# Tuning an antibody Fv against an Actinomycetota primosomal protein

The surface this antibody covers is an acidic helical face of a primosomal protein from Actinomycetota, together with the loop near the end of the chain. Tyrosines and leucines sit among its many glutamates and aspartates.

Target sequence, possibly one domain of the protein: MAQDPRNALSQLMAALERHLEAVSSKRNDDDATVEQAYYQLEDAFLNYEEALGEKYGEYLPIALAEDEE

Starting Fv: VH: QVQLPESGPRLVKPSETLSLTCSVSGESVSTIGVYWTWIRQHPGKGLEWIGNILNGRIKSYSPSLKTRLTISIDTSKNQFYLRLNSATAADTAVYYCARSAYIRDSSGRLHRVMSVWGQGTTVTVSS VL: DIVMTQSPLSLPVTPGEPASISCRSSQSLQNQFGKNYLDWYLQKPGQSPQLLIYLASKRFSGVPDRFSGSGSGTYFTLKISRVEAEDVGVYYCMQTLEFPRTFGQGTKVEIK

Backbone model:
Amino acid sequence: MAQDPRNALSQLMAALERHLEAVSSKRNDDDATVEQAYYQLEDAFLNYEEALGEKYGEYLPIALAEDEE
Amino acid sequence: QVQLPESGPRLVKPSETLSLTCSVSGESVSTIGVYWTWIRQHPGKGLEWIGNILNGRIKSYSPSLKTRLTISIDTSKNQFYLRLNSATAADTAVYYCARSAYIRDSSGRLHRVMSVWGQGTTVTVSS
Amino acid sequence: DIVMTQSPLSLPVTPGEPASISCRSSQSLQNQFGKNYLDWYLQKPGQSPQLLIYLASKRFSGVPDRFSGSGSGTYFTLKISRVEAEDVGVYYCMQTLEFPRTFGQGTKVEIK
Repeated sequence: MAQDPRNALSQLMAALERHLEAVSSKRNDDDATVEQAYYQLEDAFLNYEEALGEKYGEYLPIALAEDEE
Repeated sequence: QVQLPESGPRLVKPSETLSLTCSVSGESVSTIGVYWTWIRQHPGKGLEWIGNILNGRIKSYSPSLKTRLTISIDTSKNQFYLRLNSATAADTAVYYCARSAYIRDSSGRLHRVMSVWGQGTTVTVSS
Repeated sequence: DIVMTQSPLSLPVTPGEPASISCRSSQSLQNQFGKNYLDWYLQKPGQSPQLLIYLASKRFSGVPDRFSGSGSGTYFTLKISRVEAEDVGVYYCMQTLEFPRTFGQGTKVEIK
């Protein structure tokens, strides 16, 4: 079900690079490119954490803010 | 419990600036991973995403409004703001603020949802 | 921008009967991991929108199980298995794949 952790890691690394590029190229008040890159990075991070947890029972030392209830 | 009451003038004259405030309670407006969002609803029509501010600093605007639109934040008052310059009758709407953040589902996975909305405030643009 | 098109725009219903609302997007809402970035909202009369379904098929906390979402790619459906009087209002789909976020036009559900 979950992706292989090595492949998920590669996708997360690529998303991190795209996010850094978007941030370093940021201009003006409208940061739609940065927001999209952030959103895609979130997706890749959650995918990698799922893959890591399913195959190895391991988690990252990063907590995301959640809604209550 | 996060609550998001909107406030501001109910009547705005054409060509003036529409200014609204969303007061955030139950959470810091600077919380990482949260999109603080403005959405509007025109009379007899549907919902339109206007823009948001992410992580207290990263702004994104609807392309159709971005030349007139500013979203900003005041961390000391725990508020975020909408300014829409050069108002016209087409800007008449109910304006909502909303919060997009993570929830955890029954399997323990995190997902982003926009589940917390203000009550809405009606703004009319007319002479 | 991704254009969202709902059908029907007006849906008169009889309590106890099923109802179905469709939402079509101008491009696929599926990401590279197979998630479909489509949420459904209900706006009851005089209220703010409330989330019903996220990621096309996941029911938000507190939403009755008579509501179900399905679909993938460019076509999505919200179904109510047995409509109740409290289900009246305007239903919206919203794509969450990319910015700007965009909504369908809304489907007004009324008791006939």

All structures and binding changes here are computed predictions rather than measurements. Binder residues carry H: or L: for the heavy or light chain, and unprefixed residues belong to the target. Numbering runs sequentially along each chain. Each step modifies the best design so far, called the parent sequence.

## Step 1: CDR-H3

H:Tyr102Trp enlarges a ring that hydrogen-bonds to Glu42 and lies against Leu64 and Glu66, while its backbone pairs with Asp67. Following this change, the complex shows essentially unchanged predicted binding, and the parent sequence stays.

Tryptophan keeps Glu42 and Leu64, which may be enough, although the Glu66 and Asp67 contacts disappear, including a salt bridge from H:Arg99.

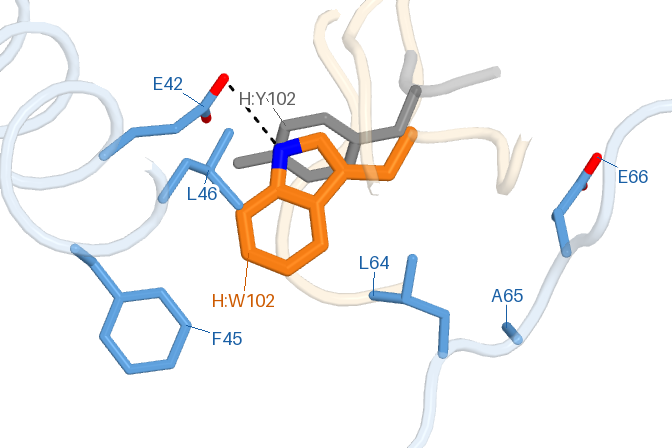
H:Tyr102Trp, with the old side chain gray, the new one orange, and target residues including Glu42, Leu64 and Glu66 blue. Throughout, dashed lines are the polar contacts of just the one model drawn; only those that persist from model to model count as bonds in the text.

## Step 2: CDR-H2, H3 and L1

H:Leu54Tyr + H:Tyr102Lys + H:Arg112Lys + L:Asn31Gly alters, respectively, packing against Tyr38, a hydrogen bond to Glu42, a salt bridge to Glu42 and a hydrogen bond to Asp43. Under these changes, the interface is expected to become weaker, so they are dropped.

No reliable pose emerges. Disturbing two partners of Glu42 at once is a plausible cause, but the four effects cannot be separated.

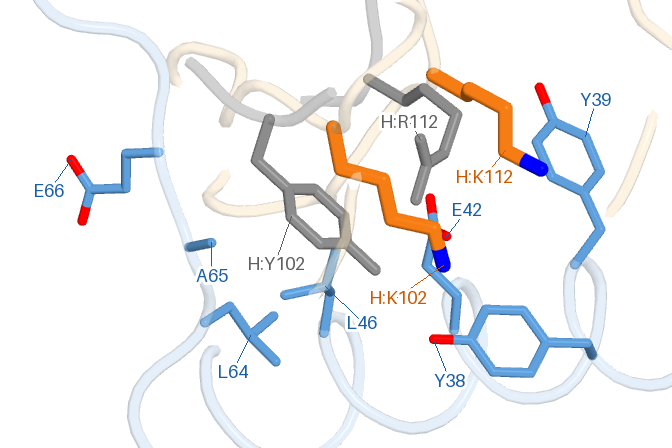
H:Tyr102Lys + H:Arg112Lys laid onto the parent's pose, near Tyr39, Glu42 and Leu64.

## Step 3: CDR-L1

L:Phe33Tyr adds a hydroxyl to a ring resting on Gln11, Asp43, Ala44 and Asn47. Predicted binding is about the same, and the parent sequence keeps phenylalanine.

Tyrosine touches the same residues, suggesting that the ring does the work.

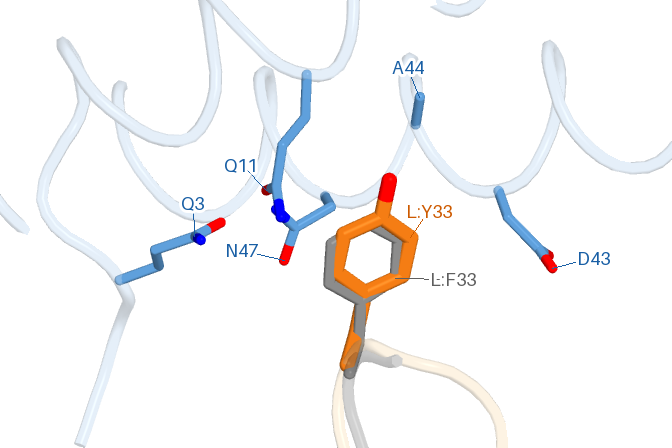
L:Phe33Tyr beside Gln11, Asp43, Ala44 and Asn47.

## Step 4: CDR-H3

H:Gly108Asp + H:His111Arg puts charges at two positions with no steady hold on the target. Modelled binding after these changes is improved, and both enter the parent sequence.

H:Asp108 packs against Tyr59 and hydrogen-bonds to it, while H:Arg111 forms a salt bridge with Glu50. Nearby, H:Arg104 gains Glu49 and Leu64, though some heavy-chain contacts with Asp31 and Glu35 lapse. The pair probably helps by spreading CDR-H3 over more of the target.

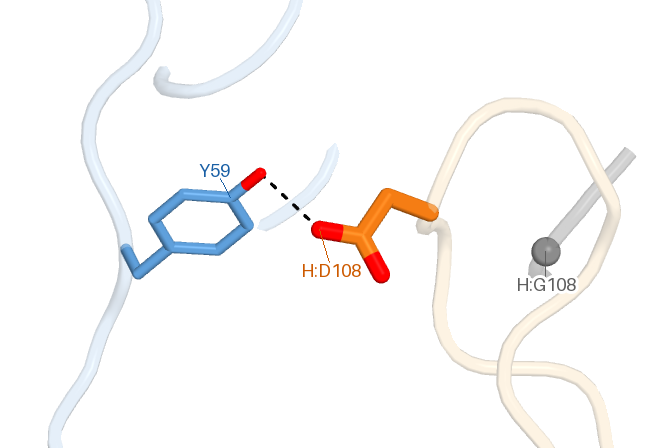
H:Gly108Asp beside Tyr59.

## Step 5: CDR-H2, H3 and L1

H:Asn55Pro + H:Asp108Thr + H:Arg112Tyr + L:Tyr37Val replaces the polar partners of Tyr38, Tyr59, Glu42 and Asp43, in that order. The variant's predicted affinity decreases sharply, and it is discarded.

The binder cannot be placed with confidence. Giving up a salt bridge and several hydrogen-bonding groups is likely costly, and proline may also distort CDR-H2.

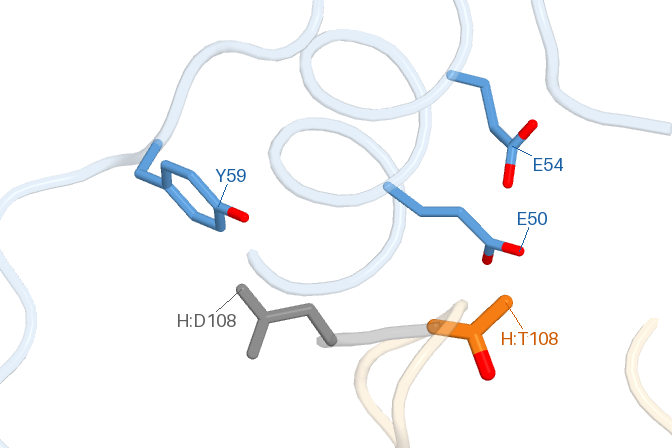
H:Asp108Thr laid onto the parent's pose, with Glu50, Glu54 and Tyr59.

## Step 6: CDR-H3

H:Leu110Phe puts a ring where leucine nestles among Leu46, Glu49, Ile62 and Leu64. The computed consequence for complex formation is a large loss, so leucine stays.

Phenylalanine touches Leu46, Leu64 and Glu66 but loses Glu49 and Ile62, and H:Arg104 lets go of Glu49 and Leu64. A broad, rigid ring seems to fit poorly here and displace its neighbor.

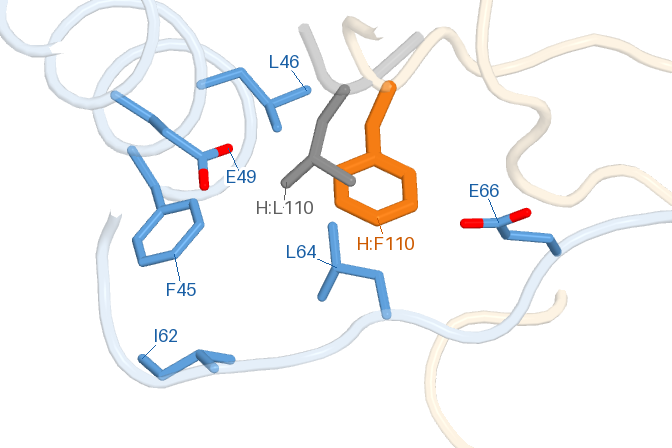
H:Leu110Phe among Leu46, Glu49, Ile62 and Leu64.

## Step 7: CDR-H3

H:Leu110Ala + H:Arg111Asp shortens that same leucine and reverses the charge facing Glu50. With this pair, predicted binding suffers, and neither change is kept.

Alanine reaches only Leu46, aspartate finds no stable partner, and H:Asp108 loses Tyr59. Reduced packing and repulsion from Glu50 could both contribute.

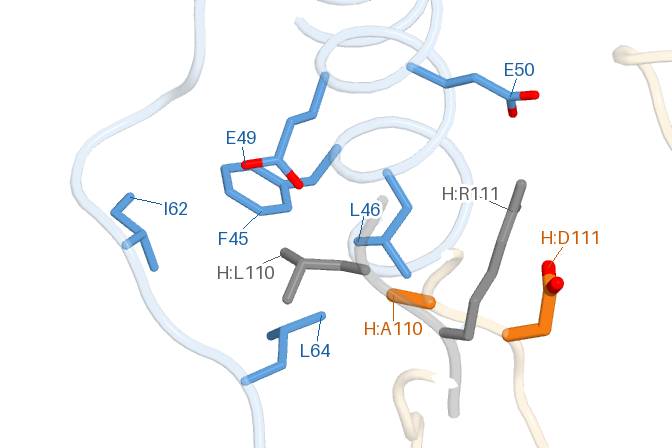
H:Leu110Ala + H:Arg111Asp near Leu46, Glu49, Glu50 and Leu64.

## Step 8: CDR-H2 and L1

H:Ile58Gln + L:Phe33Met changes an isoleucine lying against Glu35 and Tyr38, plus the ring over Ala44 and Asn47. Modelled binding afterward is greatly reduced, and the parent sequence stands.

There is no dependable pose to inspect. Both replacements are more flexible than the originals and may pack less snugly.

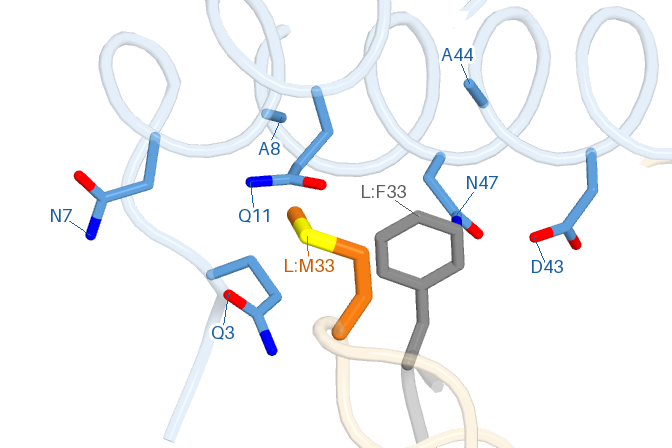
L:Phe33Met with Gln11, Asp43, Ala44 and Asn47.

## Step 9: CDR-H3 and L1

H:Arg104Gly + L:Phe33Met combines that methionine with removal of a side chain that bridges to Glu49 and leans on Tyr59 and Leu64. This variant's predicted affinity falls steeply, so it is set aside.

Again the pose is uncertain. Methionine is a suspect, being shared with step 8, but losing an arginine on an acidic surface could also account for the result.

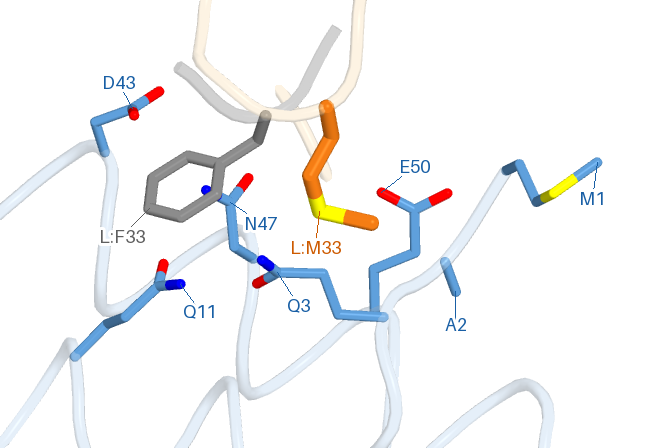
L:Phe33Met with Gln3, Gln11, Asp43 and Asn47.

## Step 10: CDR-H3 and L1

H:Asp108Ala + L:Phe33Ser trims both the partner of Tyr59 and the ring covering Gln11, Asp43, Ala44 and Asn47. Following these changes, the complex shows impaired predicted binding, and neither carries forward.

Alanine releases Tyr59, and serine only grazes Met1, Gln3 and Asn47. H:Arg104 also loses Glu49 and Leu64. The likely cost is a looser grip on two separate patches.

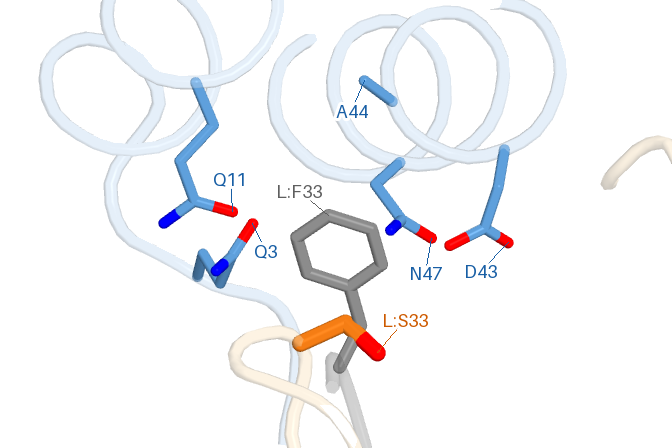
L:Phe33Ser near Gln3, Gln11, Asp43 and Asn47.

## Step 11: CDR-H2 and H3

H:Leu54Ala + H:Tyr102Asn + H:Asp108Asn + H:Arg109Gly affects contacts with Tyr38, with Glu42 and Leu46, with Tyr59, and with Glu50, Gly53 and Glu54, respectively. Under this set, the interface is expected to weaken, and the parent sequence is retained.

H:Asn108 still holds Tyr59, so that hydrogen bond apparently needs no negative charge. H:Asn102 makes only backbone bonds, to Ala65 and Asp67, while H:Ala54 and H:Gly109 hardly reach the target. Lost packing and the missing Glu54 salt bridge are the likelier causes.

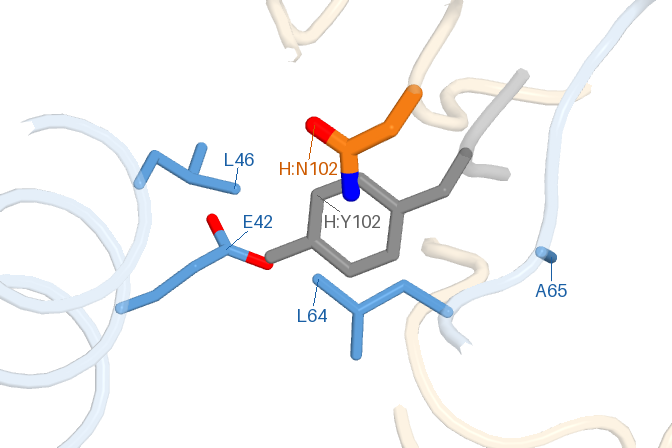
H:Tyr102Asn with Glu42, Leu46, Leu64 and Ala65.

## Step 12: CDR-H1, L1 and L3

In H:Thr31Val + L:Phe33Tyr + L:Tyr37Arg + L:Phe99Arg, the outgoing residues respectively brush Ala65, cover the Ala44 patch, hydrogen-bond to Asp43 and skim Tyr39. The computed consequence for complex formation is a gain, and all four join the parent sequence.

L:Arg37 forms a salt bridge with Asp43, and L:Arg99 lies against Tyr39 and hydrogen-bonds to it. H:Val31 has no steady contact, and L:Tyr33 repeats a change that is neutral in step 3. That points toward the arginines, though neither is tested alone.

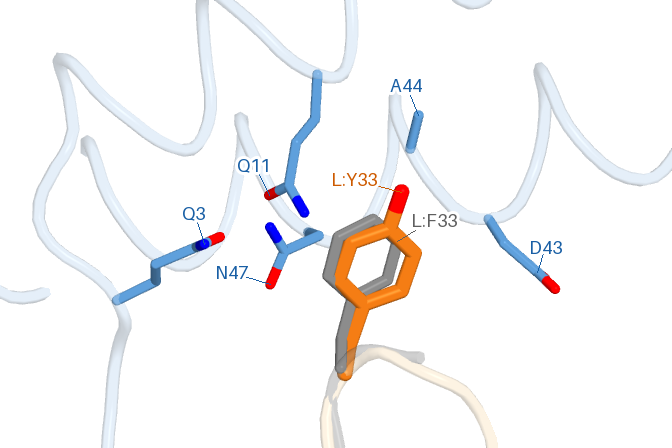
L:Phe33Tyr alongside Gln11, Asp43, Ala44 and Asn47.

## Step 13: CDR-H2 and H3

H:Ile58Asp + H:Tyr102Pro replaces the isoleucine on Glu35 and Tyr38 and the ring on Glu42 and Leu46. Following this pair, the complex shows severely impaired predicted binding, and both changes are dropped.

No trustworthy pose is available. Aspartate may be repelled by Glu35, while proline removes a ring, a hydroxyl and a backbone hydrogen-bond donor.

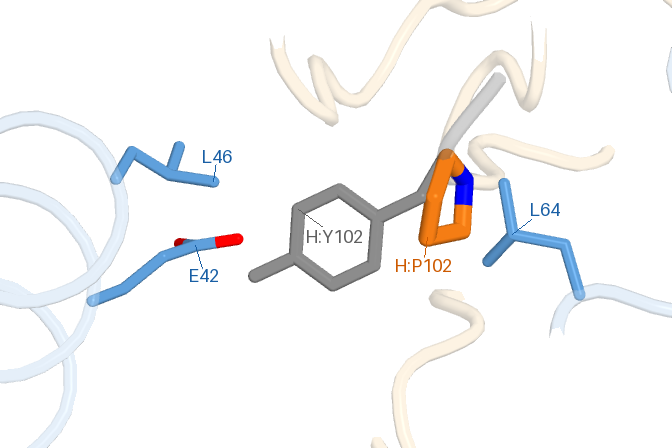
H:Tyr102Pro laid onto the parent's pose, beside Glu42, Leu46 and Leu64.

## Step 14: CDR-H3

H:Ile103Val shortens a side chain that only brushes Leu64. Under this change, the interface is expected to be neither much stronger nor much weaker, so isoleucine remains.

Valine rests against Glu68 instead. The position appears peripheral enough to accept either branched residue.

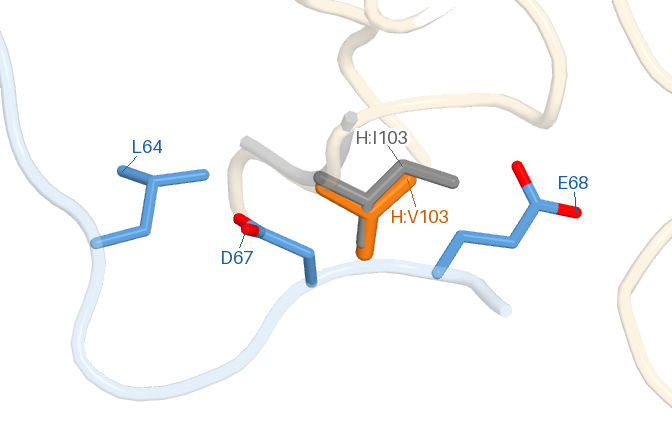
H:Ile103Val near Leu64, Asp67 and Glu68.

## Step 15: CDR-H3

H:Leu110Arg introduces a charge where leucine now contacts Leu46 and Leu64. With this change, predicted binding improves, and arginine enters the parent sequence.

Arginine preserves both contacts, adds salt bridges to Glu49 and Glu66, and hydrogen-bonds to the Ile62 backbone. The pose shifts, bringing H:Val31 onto Ala65 and H:Ile32 onto Leu64 and the Ala65 backbone, while H:Arg104 gives up Glu49.

The site seems to reward reach and flexibility. Alanine is short and phenylalanine rigid, whereas arginine can lay its hydrocarbon stem across the leucines and extend its charged tip to the acids around them.

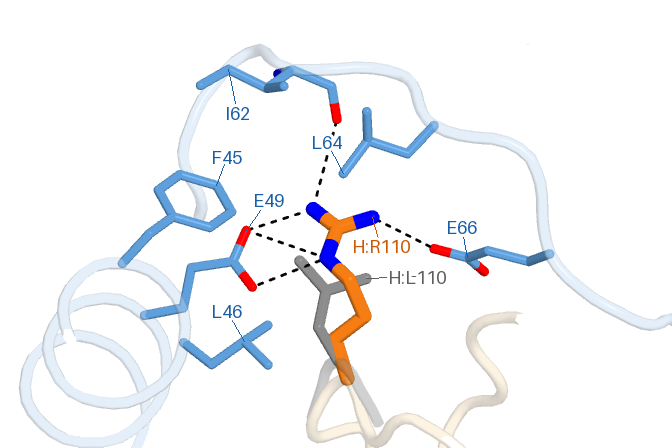
H:Leu110Arg among Leu46, Glu49, Ile62, Leu64 and Glu66.

## Step 16: CDR-H1 and L1

H:Val31Phe + H:Ile32Glu + H:Tyr35Arg + L:Tyr33Phe changes the two residues on Ala65 and Leu64, a tyrosine spanning Tyr38, Tyr39 and Glu42, and the ring on the Ala44 patch. Modelled binding afterward is greatly reduced, and the parent sequence stands.

Both phenylalanines preserve their predecessors' contacts. H:Glu32, however, scarcely meets Ala65, and H:Arg35 holds only Tyr39. Lost packing at these two positions, plus an added acid near the acidic tail, probably explains the drop.

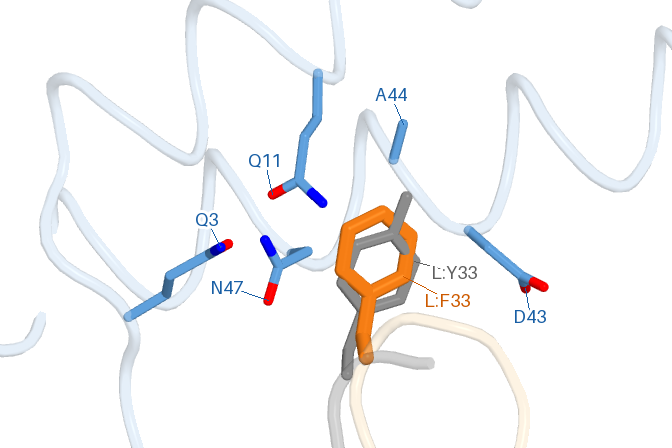
L:Tyr33Phe beside Gln11, Asp43, Ala44 and Asn47.

## What this target wants from a binder

The best design comes from step 15 and carries H:Thr31Val + H:Gly108Asp + H:Leu110Arg + H:His111Arg + L:Phe33Tyr + L:Tyr37Arg + L:Phe99Arg. It is predicted to bind far better than the starting Fv, with a confidently modelled interface.

Final Fv: VH: QVQLPESGPRLVKPSETLSLTCSVSGESVSVIGVYWTWIRQHPGKGLEWIGNILNGRIKSYSPSLKTRLTISIDTSKNQFYLRLNSATAADTAVYYCARSAYIRDSSDRRRRVMSVWGQGTTVTVSS VL: DIVMTQSPLSLPVTPGEPASISCRSSQSLQNQYGKNRLDWYLQKPGQSPQLLIYLASKRFSGVPDRFSGSGSGTYFTLKISRVEAEDVGVYYCMQTLERPRTFGQGTKVEIK

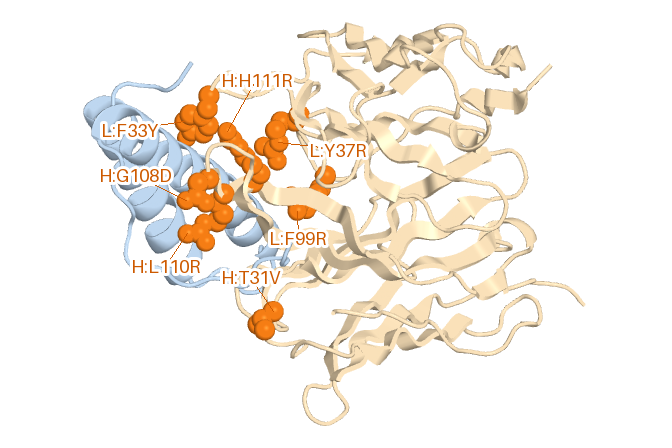
The whole final complex, with the target pale blue, the binder pale orange, and side chains that differ from the start as orange spheres.

The predictions favor arginines placed within reach of particular acids. CDR-H3 carries much of the interface: H:Arg104 meets Glu66, H:Arg109 meets Glu54, H:Arg111 meets Glu50 and H:Arg112 meets Glu42. H:Arg110, the only gain isolated by a single change, combines salt bridges with hydrophobic packing. On the light chain, L:Arg37 pairs with Asp43 and L:Arg99 with Tyr39.

Around these charges, the predictions favor an aromatic ring at H:102 (tyrosine or tryptophan) and L:33 (phenylalanine or tyrosine). Combined changes also suggest keeping a hydrogen-bonding side chain at H:108, tyrosine at H:35, and aliphatic packing at H:32, H:54 and H:58.

They disfavor phenylalanine at H:110 and, less certainly, acids at H:32, H:58 or H:111, prolines in the contact loops, and cutting contact residues down to glycine, alanine or serine. Positive charge appears most useful when it adds a specific partner while preserving the packing already there.